# Substitutions in a minibinder against a nitrate reductase delta subunit

The target is the nitrate reductase delta subunit from unclassified Chloroflexota, or possibly one domain of it.

Target sequence: MGVYGLLAEAFTYPHPALLAELQAGLAGLGRRHPAQPGLAAFCTRIARLSLEEWEELATRTLDLSPAAAPYVGFQIWGDSYPRGEFMSKLNRAMYELDIDPAGELPDHVTPVLRYLDAAAAPLPELVEHLPVAVTRMLAILREKDQDNPYVSLFEAVLAAAEGLRVKA

Starting binder: MSELIVKLFIDKLKNLDPSEVEAFIRAINKYKRRFGKRDPEEFRKFLKKLLEALKDNDEGSEILKEYILKLLQ

Predicted structure:
Amino acid sequence: MGVYGLLAEAFTYPHPALLAELQAGLAGLGRRHPAQPGLAAFCTRIARLSLEEWEELATRTLDLSPAAAPYVGFQIWGDSYPRGEFMSKLNRAMYELDIDPAGELPDHVTPVLRYLDAAAAPLPELVEHLPVAVTRMLAILREKDQDNPYVSLFEAVLAAAEGLRVKA
Amino acid sequence: MSELIVKLFIDKLKNLDPSEVEAFIRAINKYKRRFGKRDPEEFRKFLKKLLEALKDNDEGSEILKEYILKLLQ
């Protein structure tokens, strides 16, 4: 599991072992990796919360915040036909790699990050749009809840994703 | 399902724009998958609280009400 797989796990619903798993993955990530600072800050902030408090935070931030909704296609196109076409391409690409969105829409950051971890040649449209979408999610979250630990996690995603655009 | 989570859903429902109904239904369904098998009676109580908080005066409320009633069957 590479950096994108670790970032995907950080977005999953909190459970008792999750923080320890993220900290172990972080220790295996190079200290100079662009995603390291954001993920480390996220884990530090989350460590101050009870599991119940983290569940509340995750629900409030990821499930019940439509403006900062963690869906790549939504952030680029809103609910529109172009988003539907993007999601169709993601579904096909994920199916070919045996990636199950597990009940999420395919443009959700979790399945997208799992796809990026597995794909040798990820969809160019995803590589192009992911940094823009994450930048928009970040701007909204910072404005509404600047002290939210998930700001650091989205910063880690952005740092990793910008490396993809340079290589593409 | 903690009282913190129930309060979050109730508070969001009270300020829910009609354009947000599908996202709200998706969030309910996520919590059904996470908690519904483990404590089905507590999930039913949660759904009944959502129904009590709903108003009967717009299209979004009717769609959401029908969805919740279907889950309670």

Every structure and binding outcome here was predicted by computation, not measured.

## 1. Ser2Arg

The binder's Ser2, in the N-terminal loop, rested against the target's Glu52. The substitution was predicted to stabilize the complex. Arg2 formed a salt bridge with the target's Glu55, and although binder Ile5 lost contact with Glu56, a positive charge probably suited this acidic patch. This mutant became the parent.

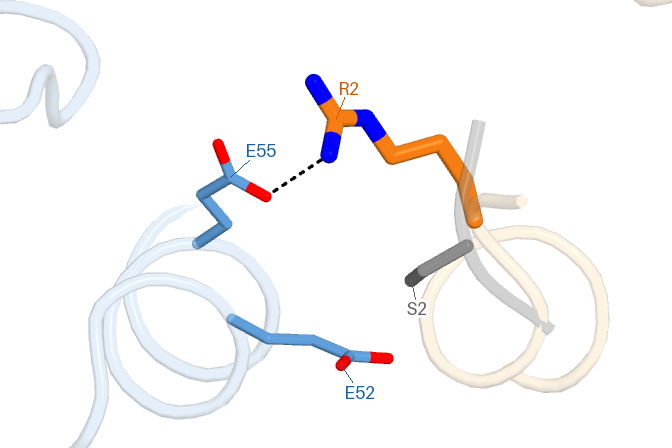
Ser2Arg with target Glu52 and Glu55, showing the old side chain in gray, the new one in orange and target residues in blue. The close-ups each come from a single predicted structure, whose polar contacts are dashed; only those that persist from model to model count as bonds in the text.

## 2. Arg26Ile

Arg26, in the binder's second helix, lay against the target's Leu105. In predicted binding, the isoleucine mutant was on par with the parent, which was kept. Ile26 only grazed the target's Tyr71, suggesting that the Leu105 contact contributed little.

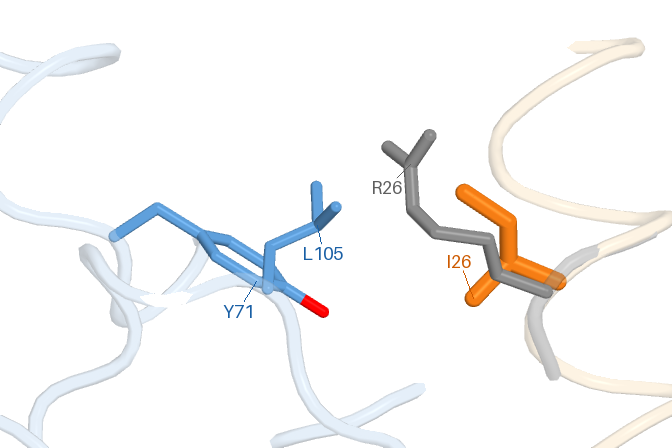
Arg26Ile with target Tyr71 and Leu105.

## 3. Ile5Val, Leu16Ile, Arg33Ala

Ile5, in the binder's first helix, touched target Glu55, and Arg33, in the second, touched target Gly103. Leu16, in a loop, had no lasting target contact. After these substitutions, the predicted affinity was about the same, and the parent stayed.

Val5 still met Glu55, while Ile16 and Ala33 made no regular contact. Binder Leu4 added a backbone hydrogen bond to target Glu52 and a contact with Glu53. Binder Phe9 reached Thr59, but Lys12 left Pro66. The gains and losses may have offset each other.

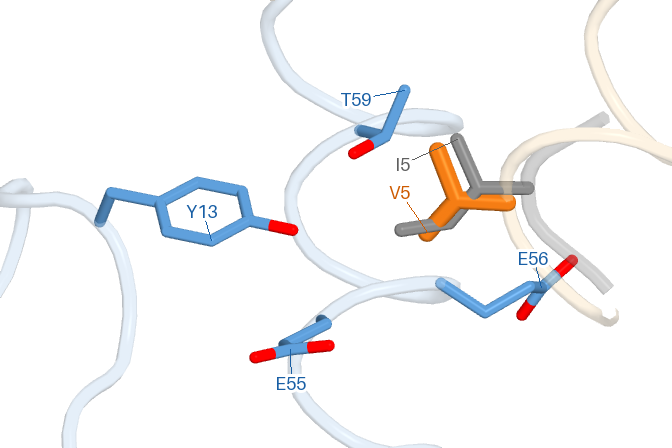
Ile5Val with target Tyr13, Glu55, Glu56 and Thr59.

## 4. Arg2Asn, Leu4Arg, Ile5Val

The binder's Arg2 paired with target Glu55, which Ile5 also touched. Leu4, in the first helix, leaned on target Glu52 and Glu56. Together, the substitutions were predicted to stabilize the complex, and this mutant became the parent.

Asn2 lay against Glu52 and hydrogen-bonded to its backbone and to Glu55. Arg4 contacted Glu52, Glu53 and Glu56, forming a salt bridge with the last. Val5 touched Glu55 and Thr59, and binder Tyr31 settled against target Tyr13. Putting a positive side chain among the glutamates, with a hydrogen bond donor nearby, plausibly helped, although this mutant could not separate the contributions.

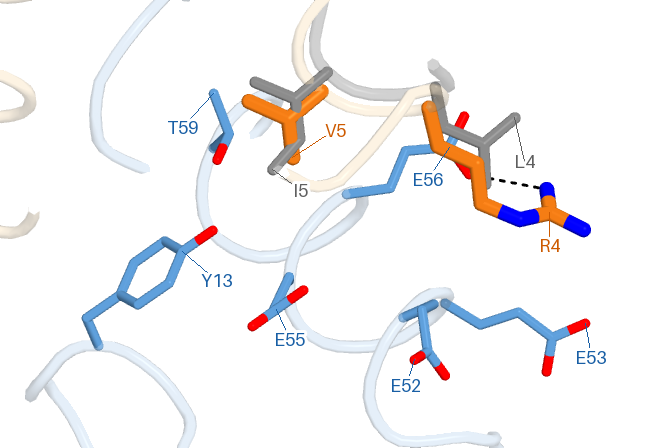
Leu4Arg and Ile5Val with target Tyr13, Glu52, Glu53, Glu55, Glu56 and Thr59.

## 5. Asn2Ser

The binder's Asn2 hydrogen-bonded to target Glu55 and the backbone of Glu52. Restoring serine made the binder inferior to the parent in predicted binding, and the change was dropped. Ser2 still touched Glu52 but lost the hydrogen bonds, perhaps because it was too short. With everything else unchanged, this showed that the predictions preferred asparagine to serine here.

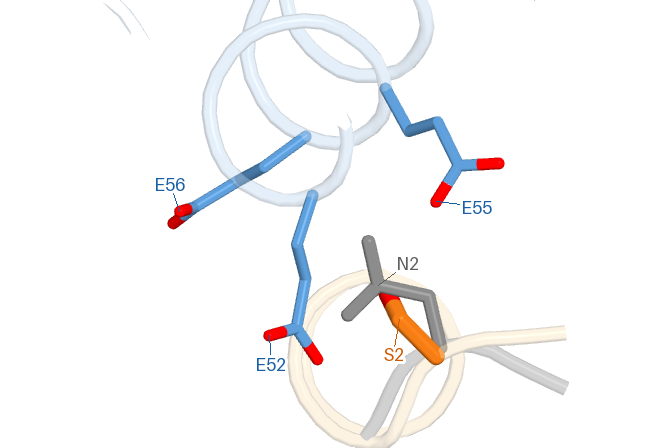
Asn2Ser with target Glu52, Glu55 and Glu56.

## 6. Val5Ser, Lys30Leu, Arg34Pro

The binder's Val5 touched target Glu55 and Thr59. In the second helix, Lys30 formed salt bridges with target Asp63 and Glu104 and a hydrogen bond with Tyr71, while Arg34 paired with Asp63 and lay against Tyr13. After these substitutions, the predicted affinity was far lower, and the parent was retained.

The mutant could not be placed reliably on the target, so its contacts were unknown. Removing the positive partners of Asp63 was a likely cause, but proline also disrupts helices, and serine offers less nonpolar surface than valine.

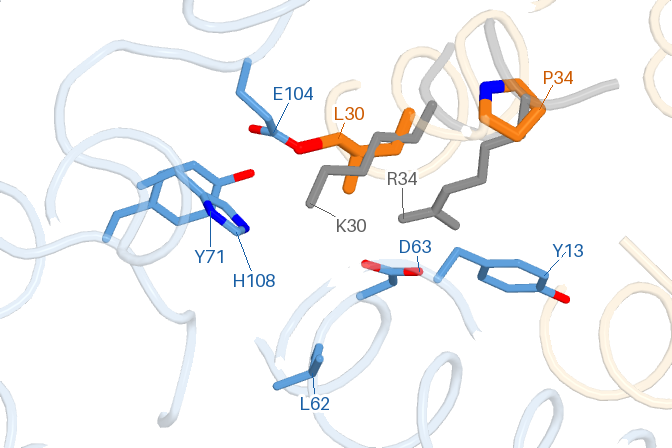
Lys30Leu and Arg34Pro with target Tyr13, Leu62, Asp63, Tyr71, Glu104 and His108.

## 7. Ala23Thr

Ala23, in the binder's second helix, had no persistent target contact. Threonine left the predicted stability of the complex essentially unchanged and was not adopted. Thr23 reached target Pro66 and binder Ala27 met Asp63, while binder Tyr31 lost its hydrogen bond and packing with Thr59. Contacts seemed to have been traded for no net benefit.

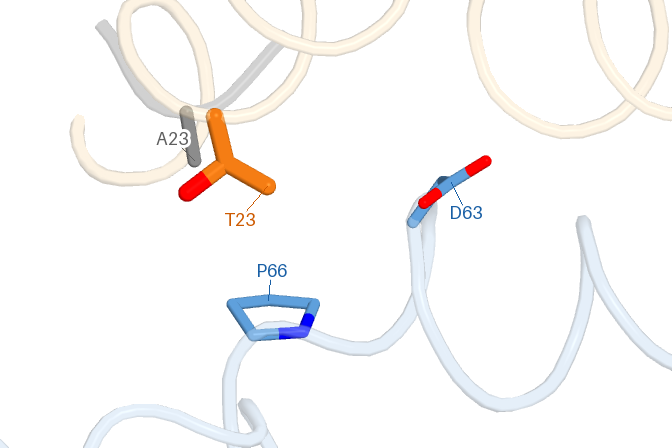
Ala23Thr with target Asp63 and Pro66.

## 8. Asn2Leu, Phe9Tyr, Tyr31Phe

The binder's Asn2 hydrogen-bonded to target Glu52 and Glu55, and Phe9, in the first helix, touched Leu64. Tyr31, in the second, both hydrogen-bonded to and rested on target Tyr13 and Thr59. The mutant was expected to bind about as well as the parent, which remained in place.

Leu2 merely brushed Glu55, Phe31 had no stable contact, and binder Arg4 left Glu53. Meanwhile, Tyr9 spanned Thr59 and Leu64, and binder Arg33 gained a salt bridge with Glu104. These gains may have compensated. Either way, the hydrogen bonds of Asn2 and Tyr31 were dispensable in this combination.

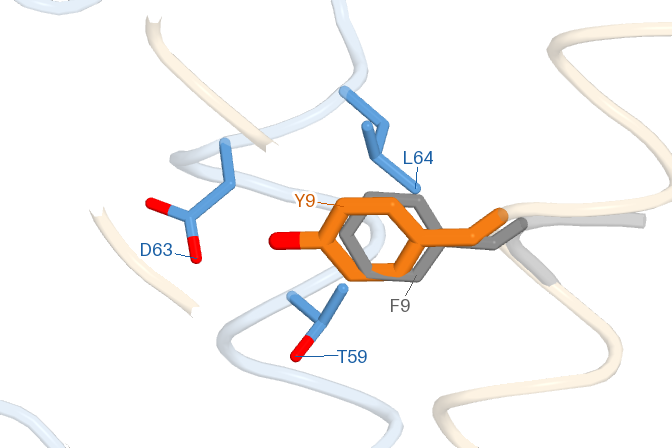
Phe9Tyr with target Thr59, Asp63 and Leu64.

## 9. Lys12Gln

Lys12, in the binder's first helix, only skimmed the target's Leu64 and Pro66. With glutamine, the predicted affinity was much the same, and the parent was kept. Gln12 settled against Leu64, but neither this contact nor the lost charge appeared to matter much.

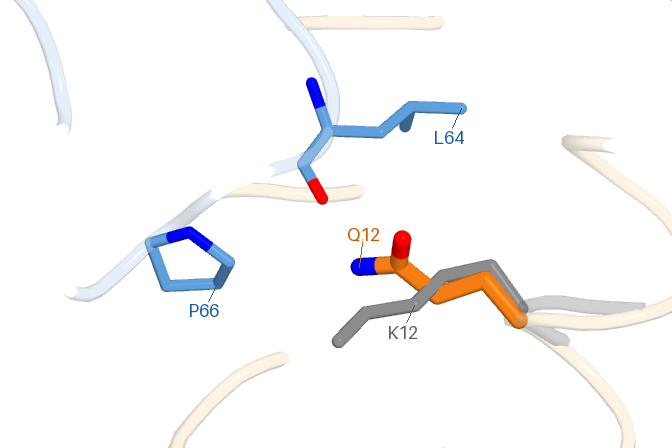
Lys12Gln with target Leu64 and Pro66.

## 10. Tyr67His

Tyr67, in the binder's fourth helix, did not consistently touch the target. The substitution had no clear effect on the complex's computed stability and was set aside. His67 also stayed out of contact, which probably explained the result. Elsewhere, binder Tyr31 gained a hydrogen bond to target Asp63, and Lys30 lost its bond to Tyr71.

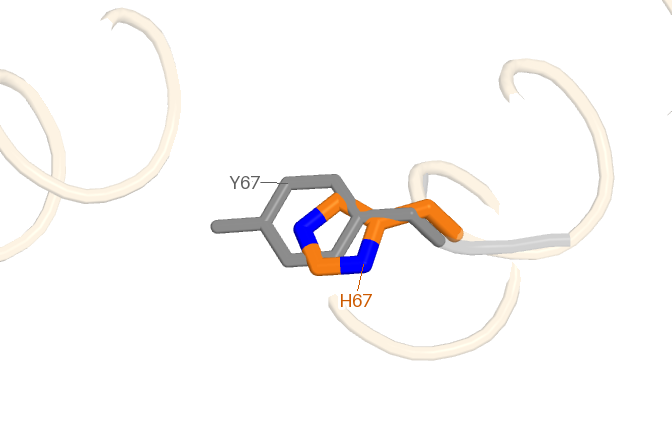
Tyr67His, with no target residue close enough to be drawn.

## 11. Leu8Asp, Phe9Ser, Ala27Glu

In the binder's first helix, Leu8 lay across target Glu56, Thr59 and Arg60, and Phe9 touched Leu64. Ala27, in the second, lightly touched Asp63 and Leu64. In predicted binding, this mutant was far inferior to the parent and was discarded.

No trustworthy binding arrangement emerged. The substitutions removed large hydrophobic side chains and put negative charges where they could face Glu56 and Asp63. Lost packing and repulsion were both plausible causes, but no single substitution could be blamed.

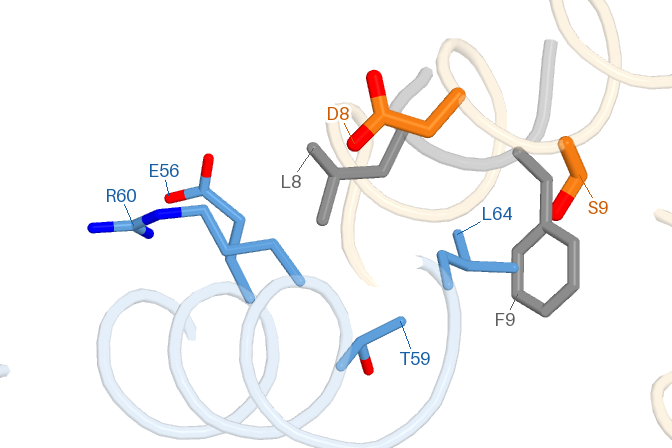
Leu8Asp and Phe9Ser with target Glu56, Thr59, Arg60 and Leu64.

## 12. Leu8Ile, Tyr31Trp, Arg34Pro

The binder's Leu8 contacted target Glu56, Thr59 and Arg60. Tyr31 engaged target Tyr13 and Thr59, and Arg34 touched Tyr13 while pairing with Asp63. After the substitutions, the predicted affinity was much lower, so the parent stood.

Ile8 exchanged Arg60 for Leu64, and Trp31 kept its hydrogen bond and packing only with Tyr13. Pro34 touched Tyr13 but could form no salt bridge. Binder Ala27 gained contact with Leu64, while Arg4 left Glu52 and Glu53, and Lys30 lost its bond to Tyr71. Arg34Pro, shared with mutant 6, was a natural suspect because it removed a charge and could distort the helix, but it was never tested alone.

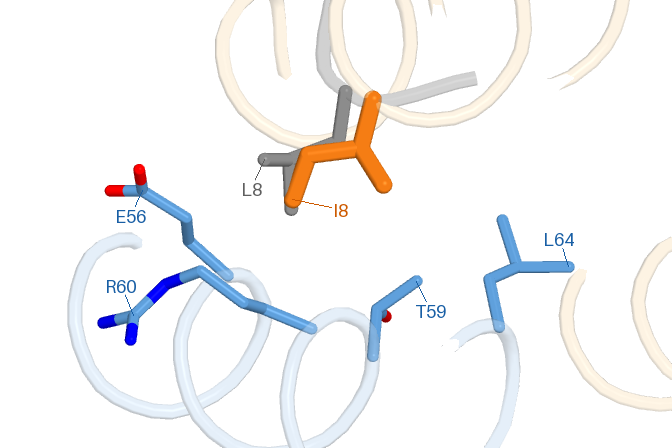
Leu8Ile with target Glu56, Thr59, Arg60 and Leu64.

## 13. Leu54Ala

Leu54, in a binder loop, made no sustained contact with the target. Alanine left the modelled complex about as stable as before and was not carried forward. Ala54 likewise made none, so side chain size here seemed unimportant to the interface.

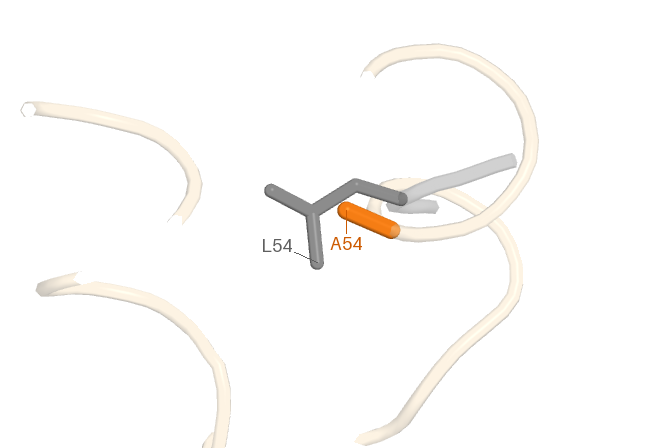
Leu54Ala, with no target residue near enough to show.

## 14. Ile25Lys

Ile25 sat in the binder's second helix without regularly touching the target. The lysine mutant was predicted to bind on par with the parent, which was retained. Lys25 found no target partner, so the added charge apparently did little. Binder Tyr31 lost its packing with target Tyr13 and Thr59 and its hydrogen bond to Thr59, again without an evident penalty.

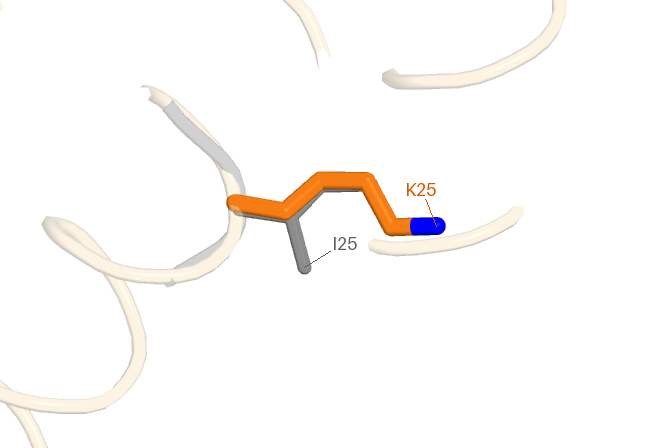
Ile25Lys, with no target residue within drawing distance.

## 15. Arg4Met, Leu8Met, Glu20Lys

The binder's Arg4 lay along target Glu52, Glu53 and Glu56, with a salt bridge to Glu56. Leu8 touched Glu56, Thr59 and Arg60, and Glu20, in the second helix, touched Pro66. After these substitutions, the predicted affinity was lower, and the parent was kept.

Met4 retained only an uncharged contact with Glu56, Met8 lost Arg60, and Lys20 still met Pro66. Binder Asn2 gained a hydrogen bond to Glu56 and Val5 reached the same residue, while Tyr31 lost its packing with Thr59. The missing salt bridge and reduced packing probably outweighed the gains, though their separate effects were unresolved.

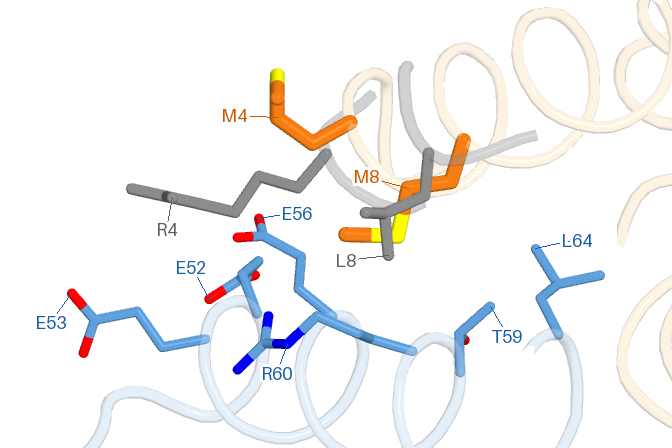
Leu8Met and Arg4Met with target Glu52, Glu53, Glu56, Thr59, Arg60 and Leu64.

## The final design and what the target wants

Mutant 4 was the best overall. It differed from the start by Ser2Asn, Leu4Arg and Ile5Val, was predicted to bind better, and had a confidently modelled interface.

Final binder: MNERVVKLFIDKLKNLDPSEVEAFIRAINKYKRRFGKRDPEEFRKFLKKLLEALKDNDEGSEILKEYILKLLQ

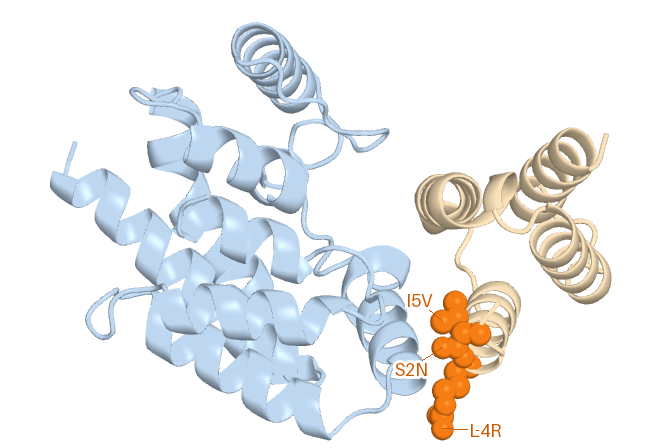
The final complex, with the target pale blue, the binder pale orange and side chains that differ from the start as orange spheres.

The predictions favored positive and hydrogen-bonding side chains facing the target's acidic residues. At binder position 2, arginine and asparagine each reached target Glu55 and outperformed serine in single substitutions, although leucine was tolerated in one combination. Evidence from combined substitutions supported Arg4 beside target Glu56, and Lys30 and Arg34 around Asp63, with Lys30 also reaching Glu104.

Between these charged sites, the predictions favored nonpolar packing against the target's helical surface from Glu55 to Leu64: valine or isoleucine at binder position 5, leucine at 8 and an aromatic ring at 9. Every mutant that replaced Leu8 fared worse, though always with other changes. Binder Tyr31 and Phe35 lay against target Tyr13, but Tyr31's contacts were expendable in several mutants, and Phe35 was never varied. Single substitutions at binder positions 12, 23, 25, 26, 54 and 67 made little difference.

The combinations that the predictions disfavored point to what to avoid: proline in the second helix, loss of the binder's positive charges at 4, 30 and 34, small polar replacements for its hydrophobic contacts, and new acidic side chains near the target's Glu56 or Asp63.